# Changing a nanobody against a thioredoxin family protein

The target is a thioredoxin family protein from Bacillaceae.

Target sequence: MDKVYFYTKENCSLCDDAEAFLEMFQQDYEFEIEKRDIYTNDDWLEKYHLLIPVITIKDIELDCEHVDYGTLQRTIEDNLPIRKR

Starting nanobody, numbered sequentially along the chain: QVQLQESGGGLVQAGGSLRLSCAASGNSISGNVLGWYRQAPGKERELVAGITAYGSPGYADSVKGRFTISRDNAKNTVYLQMNSLKPEDTAVYYCAVYEKRSGNTAEVDTYWGQGTQVTVSS

All structures and outcomes here are computed, so each verdict comes from a model and none from a measurement.

## The CDR loops and the helix bearing the target's Met24

What happens when the nanobody takes Y59M in CDR2 and Y98F in CDR3? Tyr59 only grazes the target's Tyr69 and Gln73, while Tyr98 rests against the target's Met24 and Gln27.

The variant is predicted to bind more tightly and becomes the working design. Phe98 keeps the same partners without the hydroxyl, and Met59 stays marginal. In the nanobody's framework, Tyr37 gains a hydrogen bond to the backbone of the target's Met24 and a contact with its Gln27, and the Leu47 backbone bonds to the target's Asp28. Neither change can be credited alone.

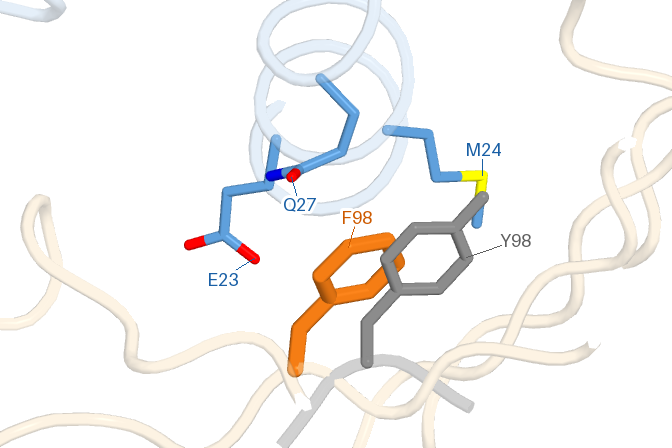
Y98F beside the target's Glu23, Met24 and Gln27, with the old side chain in gray, the new one in orange and target residues in blue. The close-ups each come from a single predicted structure, whose polar contacts are dashed; the text follows the consensus of the predictions, so the two can differ.

How does the design respond to Y54V, which replaces a CDR2 ring lying against the target's Asp16?

Predicted affinity decreases, so Tyr54 stays. The model cannot place the variant reliably, which leaves its contacts unknown. Valine may be too short and nonpolar to engage this acidic part of the target.

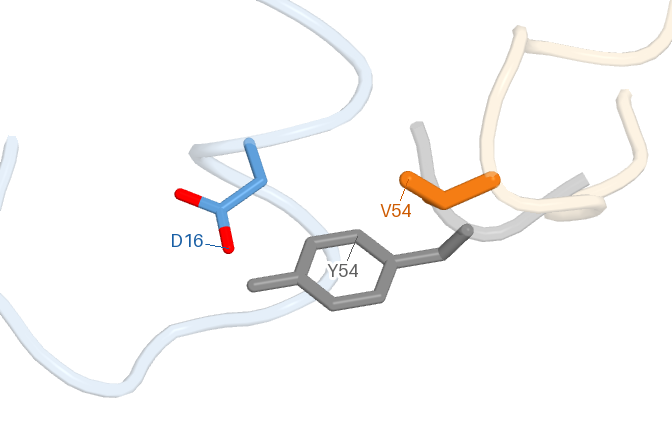
Y54V and the target's Asp16.

What does one more carbon do in CDR1? V33I enlarges a side chain that sits against the target's Ala20 and Met24.

The change is expected to help and is carried forward. Ile33 touches the same residues, but contacts move elsewhere. The nanobody's Tyr37 trades the target's Met24 and Gln27 for a hydrogen bond to its Asp28, while the nanobody's Arg45 loses a salt bridge to that aspartate. Val108 in CDR3 gains contact with the target's Gln27. This mix of gains and losses offers no clear explanation.

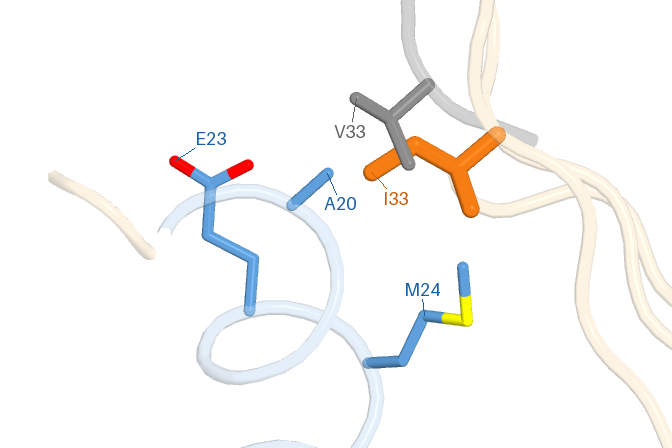
V33I near the target's Ala20, Glu23 and Met24.

What comes of G50R, at a CDR2 glycine that lies just within reach of the target's Met24 and Tyr69?

This variant is predicted to bind far more weakly and is dropped. No dependable binding arrangement emerges. A long, charged side chain probably fits poorly in a close, largely hydrophobic spot.

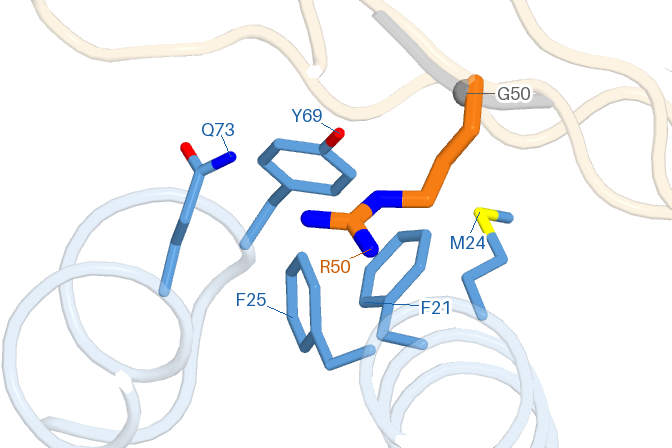
G50R laid onto the earlier design's pose, among the target's Phe21, Met24, Phe25, Tyr69 and Gln73.

And if I33M is paired with G50D? The nanobody's Ile33 contacts the target's Ala20 and Met24, and its Gly50 skims the target's Met24 and Tyr69.

Predicted affinity falls sharply, and neither change is kept. The modelled complex is too uncertain to read. Burying an aspartate near hydrophobic residues could be costly, but the longer, more flexible methionine may also contribute.

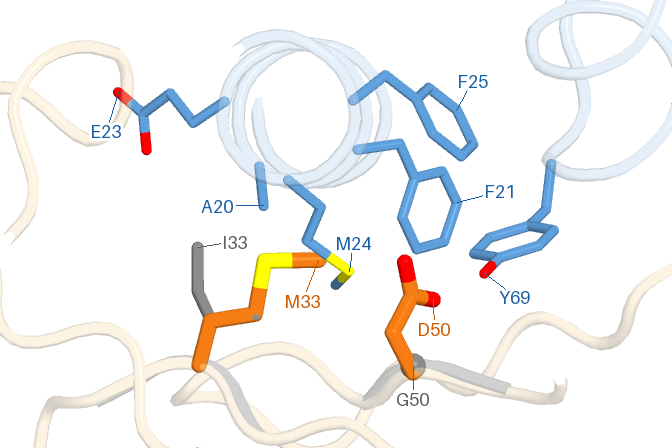
I33M and G50D overlaid on the earlier design's pose, with target residues including Ala20, Met24 and Tyr69.

## CDR2 and the target's Asp17

What does Y54R do? In the current working design, Tyr54 has no consistent contact with the target.

Predicted affinity increases, and Arg54 joins the working design. It lies against the target's Ser13 and Asp17 and forms a salt bridge with the aspartate. The nanobody's Thr52 also regains a hydrogen bond to that Asp17, and its Lys100 a salt bridge to the target's Glu19. Reach combined with positive charge, which neither tyrosine nor valine offers, is the likely advantage.

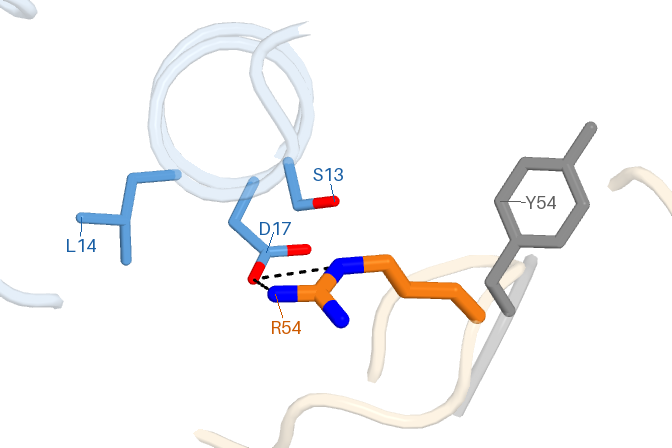
Y54R with the target's Ser13, Leu14 and Asp17.

How do the nearby changes T52K and S56N fare together? Thr52 and Ser56 both hydrogen-bond to the target's Asp17, and Thr52 also nestles against the target's Asp17, Ala20 and Phe21.

The pair is expected to hurt badly and is set aside. The model finds no convincing placement for the variant. Lysine may be too long for the space threonine fills, despite the acid next to it, though this trial cannot separate the two changes.

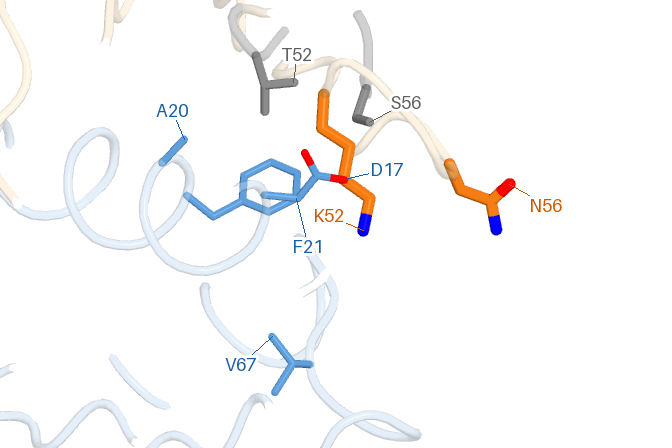
T52K and S56N beside the target's Asp17, Ala20, Phe21 and Val67.

What about T52I, which keeps a branched side chain against the target's Ala20 and Phe21 but removes the hydroxyl that bonds to its Asp17?

The nanobody is predicted to bind more weakly, so Thr52 remains. Ile52 touches the same residues without the hydrogen bond. In CDR3, Lys100 loses its salt bridge to the target's Glu19, and Thr110 its hydrogen bond to the target's Gln27. Packing alone seems unable to replace threonine's polar contact.

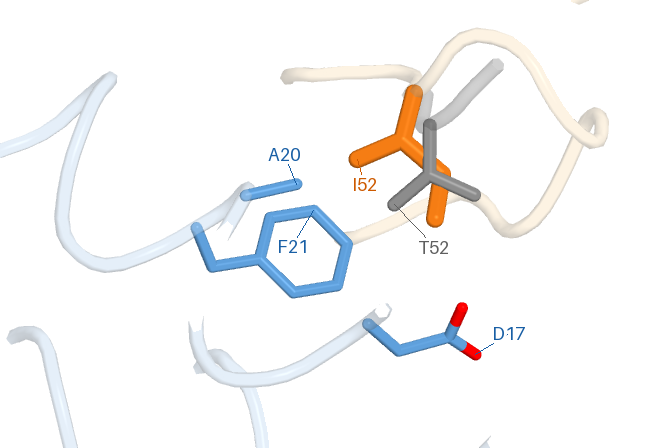
T52I against the target's Asp17, Ala20 and Phe21.

## Positions facing the target's Met24 and Tyr69

What follows from G58F, which puts an aromatic ring on a CDR2 position in faint contact with the target's Tyr69?

A large decrease in predicted affinity follows, and Gly58 stays. The variant's position on the target is uncertain. The ring may lack room, or the loop may need a backbone shape that glycine adopts more easily.

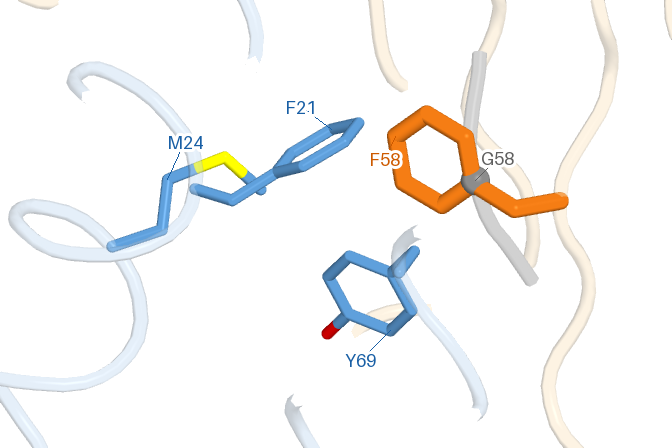
G58F near the target's Phe21, Met24 and Tyr69.

How does an uncharged side chain behave at the nanobody's position 50? G50L replaces the glycine that brushes the target's Met24 and Tyr69.

Binding is predicted to be much weaker, and the change is discarded. Leu50 does press against both target residues, but the nanobody shifts. Its Tyr37 loses hold of the target's Asp28, and its Leu47 comes away from the target's Met24. With leucine and arginine both disfavored, lack of room is a likelier explanation than charge alone.

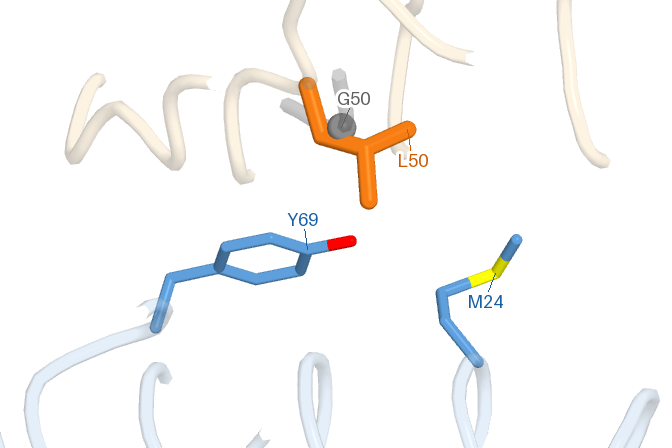
G50L with the target's Met24 and Tyr69.

What if I33A trims the CDR1 side chain resting on the target's Ala20 and Met24 down to a methyl group?

The variant is predicted to bind far more tightly and becomes the working design. Ala33 only grazes those residues. The nanobody's Tyr37 gives up its hydrogen bond to the target's Asp28 and returns to the target's Met24 backbone and Gln27. Framework Glu44 gains contact with the target's Ile82, while CDR3's Val108 leaves the target's Gln27. A small residue may let the surrounding surface seat better. Yet isoleucine is favored over valine, so size alone does not explain this position.

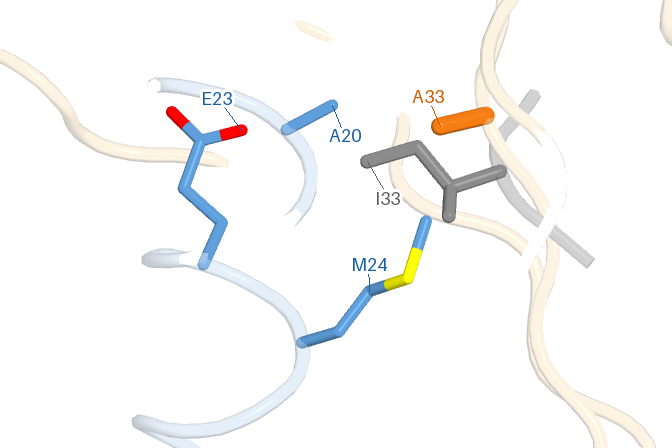
I33A beside the target's Ala20, Glu23 and Met24.

What is the effect of G58W? The nanobody's Gly58 now lies at the edge of contact with the target's Phe21 and Tyr69.

This change is expected to hurt greatly and is not adopted. Trp58 spreads across the target's Phe21, Phe25, Tyr69 and Gln73, while framework Leu47 loses its contact with that tyrosine. As with phenylalanine, bulk or the loss of glycine's flexibility probably disturbs the existing fit. Extra contacts need not improve a design.

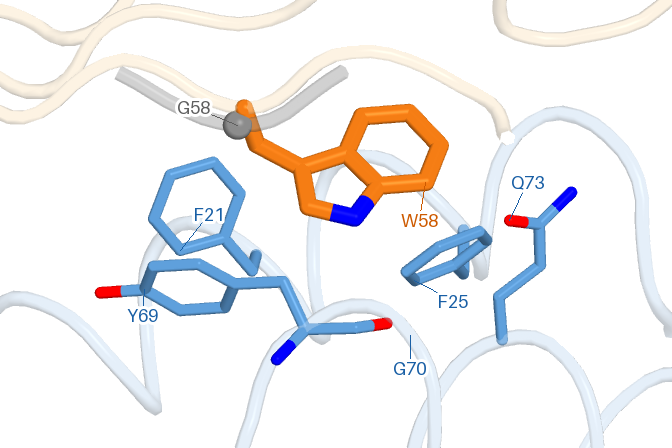
G58W among the target's Phe21, Phe25, Tyr69, Gly70 and Gln73.

## CDR3 and the target's Glu19 and Glu23

Where do M59I and K100Y lead? Met59 in CDR2 lightly touches the target's Tyr69 and Gln73, and Lys100 in CDR3 forms salt bridges with the target's Glu19 and Glu23.

Predicted affinity is about the same, and the working design stands. Ile59 remains peripheral, Tyr100 finds no lasting partner, and framework Asp61 gains contact with the target's Gln73. The salt bridges may be worth little, as is common where water competes for charges, although the two changes could also offset each other.

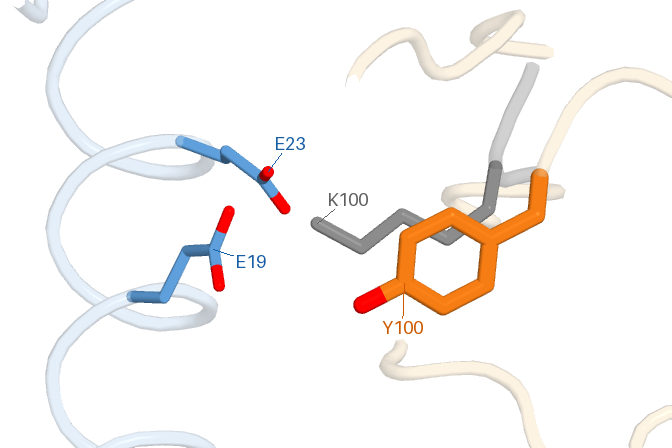
K100Y with the target's Glu19 and Glu23.

Suppose K100R comes with V108N: what then? The nanobody's Lys100 pairs with the target's Glu19 and Glu23, and its Val108 leans on that same Glu23.

The prediction hardly moves, so neither is retained. Arg100 makes no consistent contact, whereas Asn108 touches and hydrogen-bonds to the target's Glu23. The nanobody's Thr110 loses both its hydrogen bond and its packing with the target's Gln27. These gains and losses may cancel, or each may be minor.

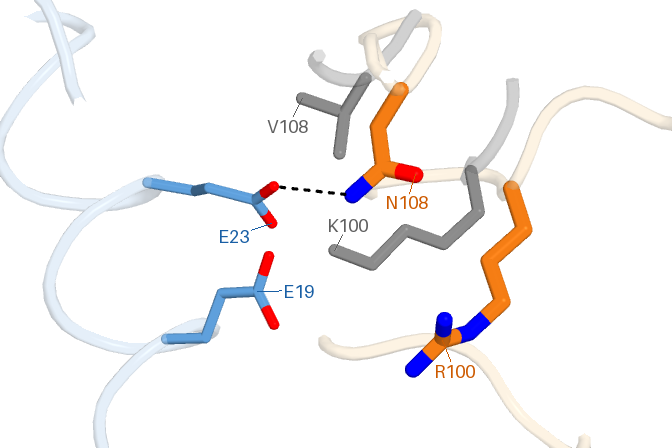
V108N and K100R near the target's Glu19 and Glu23.

What does V108K bring, placing a positive charge where the nanobody's valine meets the target's Glu23?

It is expected to make little difference, and Val108 stays. Lys108 keeps the contact and adds a salt bridge to that glutamate. However, the nanobody's Lys100 loses its own salt bridges, and its Thr110 no longer bonds to the target's Gln27. The new charge pair appears simply to substitute for existing ones.

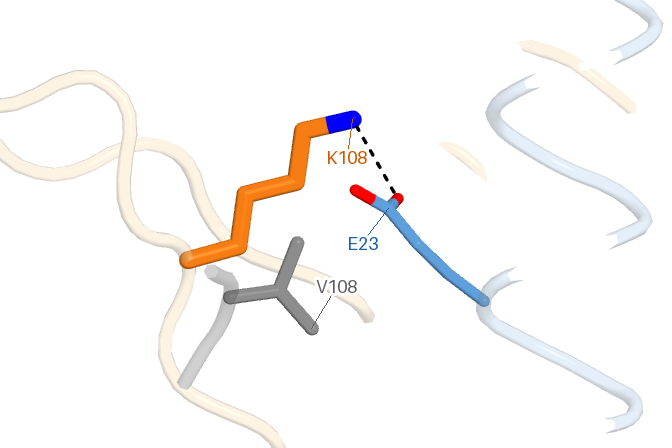
V108K and the target's Glu23.

## The CDR loops along the target's Asp17 to Gln27

Does it matter if L34V shortens a CDR1 residue that only just reaches the target's Met24?

Predicted binding is essentially level, and Leu34 is kept. Val34 has the same faint contact, while the nanobody's Thr110 loses its hydrogen bond to the target's Gln27. Either hydrophobic residue seems acceptable, probably because this position contributes little directly.

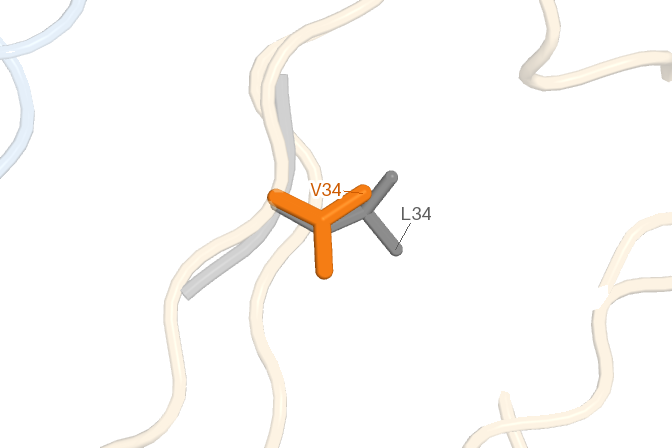
L34V, with no target residue close enough to be drawn.

How does T52R play out? The nanobody's Thr52 hydrogen-bonds to the target's Asp17 and fits against the target's Ala20 and Phe21.

Predicted affinity drops steeply, and the threonine stays. The model yields no trustworthy arrangement for the complex. Together with the lysine and isoleucine variants, this suggests a site suited to a compact polar residue. Arginine's benefit at position 54 does not transfer to a position just two residues away.

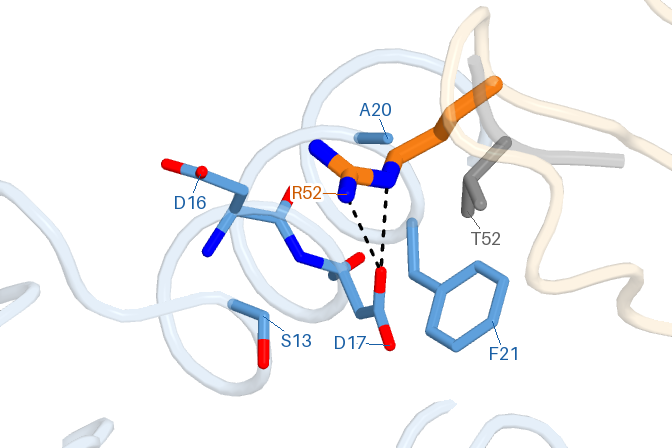
T52R among the target's Ser13, Asp16, Asp17, Ala20 and Phe21.

What results from two conservative changes, R54K and F98Y? Arg54 in CDR2 touches the target's Ser13 and forms a salt bridge with its Asp17, while Phe98 in CDR3 lies on the target's Met24 and Gln27.

The variant is predicted to bind more weakly and is left behind. Lys54 loses arginine's contacts and merely brushes the target's Asp16, while Tyr98 keeps the ring's partners. The missing salt bridge is a plausible cause, but the restored hydroxyl at position 98 cannot be excluded.

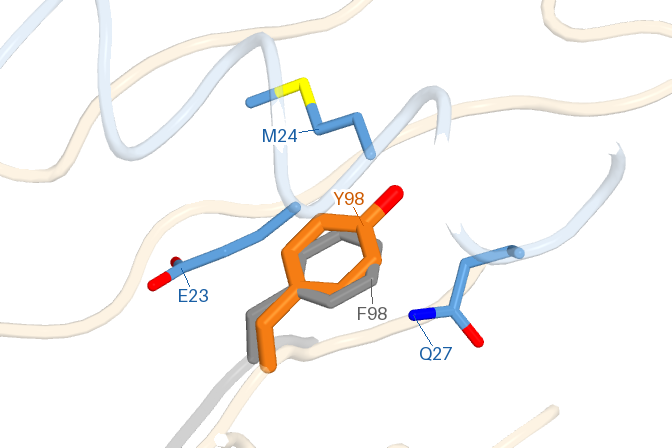
F98Y beside the target's Glu23, Met24 and Gln27.

What does S56N do alone, at the CDR2 serine that hydrogen-bonds to the target's Asp17?

Predicted affinity is roughly unchanged, and Ser56 remains. Asn56 preserves the hydrogen bond and adds contact with the target's Asp17 and Phe21, so either polar side chain appears to serve. This points to T52K as the likely problem in the earlier pairing, although the working design has since changed at position 33.

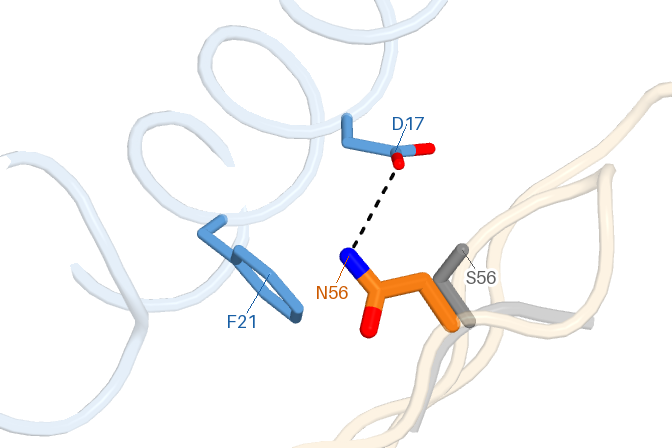
S56N with the target's Asp17 and Phe21.

## The whole interface

The best design overall carries V33A, Y54R, Y59M and Y98F. It is predicted to bind far more tightly than the starting nanobody, and its interface is modelled with confidence.

Final sequence: QVQLQESGGGLVQAGGSLRLSCAASGNSISGNALGWYRQAPGKERELVAGITARGSPGMADSVKGRFTISRDNAKNTVYLQMNSLKPEDTAVYYCAVFEKRSGNTAEVDTYWGQGTQVTVSS

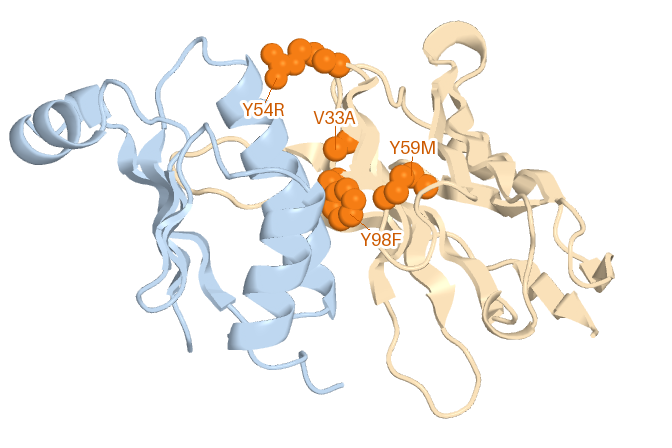
The final complex, with the target in pale blue, the nanobody in pale orange and the side chains that differ from the start as orange spheres.

What, then, does this target want from a binder?

Around the target's Asp17, the predictions favor a polar cluster in CDR2: compact threonine at 52, arginine at 54 for the salt bridge, and a small hydrogen-bonding residue such as serine or asparagine at 56.

Around the target's Met24, they favor hydrophobic contact without crowding. The nanobody's Leu47 covers the target's Met24, Phe25 and Tyr69, and its Phe98 meets the target's Met24 and Gln27, though Phe98 and Met59 are supported only as a pair. Alanine at 33 gives the largest predicted gain, and glycine is preferred over everything tried at 50 and 58.

The framework also carries the modelled interface, with Tyr37 bonding to the target's Met24 backbone, Arg45 pairing with the target's Asp28, and Asp61 with the target's Arg74. No trial changes these residues. The nanobody's positions 34, 100 and 108 appear tolerant, with no predicted gain from the alternatives tried.

The predictions argue against adding bulk at 50 or 58, putting a long positive or purely hydrophobic side chain at 52, and placing valine at 54. A nearby opposite charge or hydrophobic patch seems useful only when the new side chain reaches it without upsetting the rest of the fit.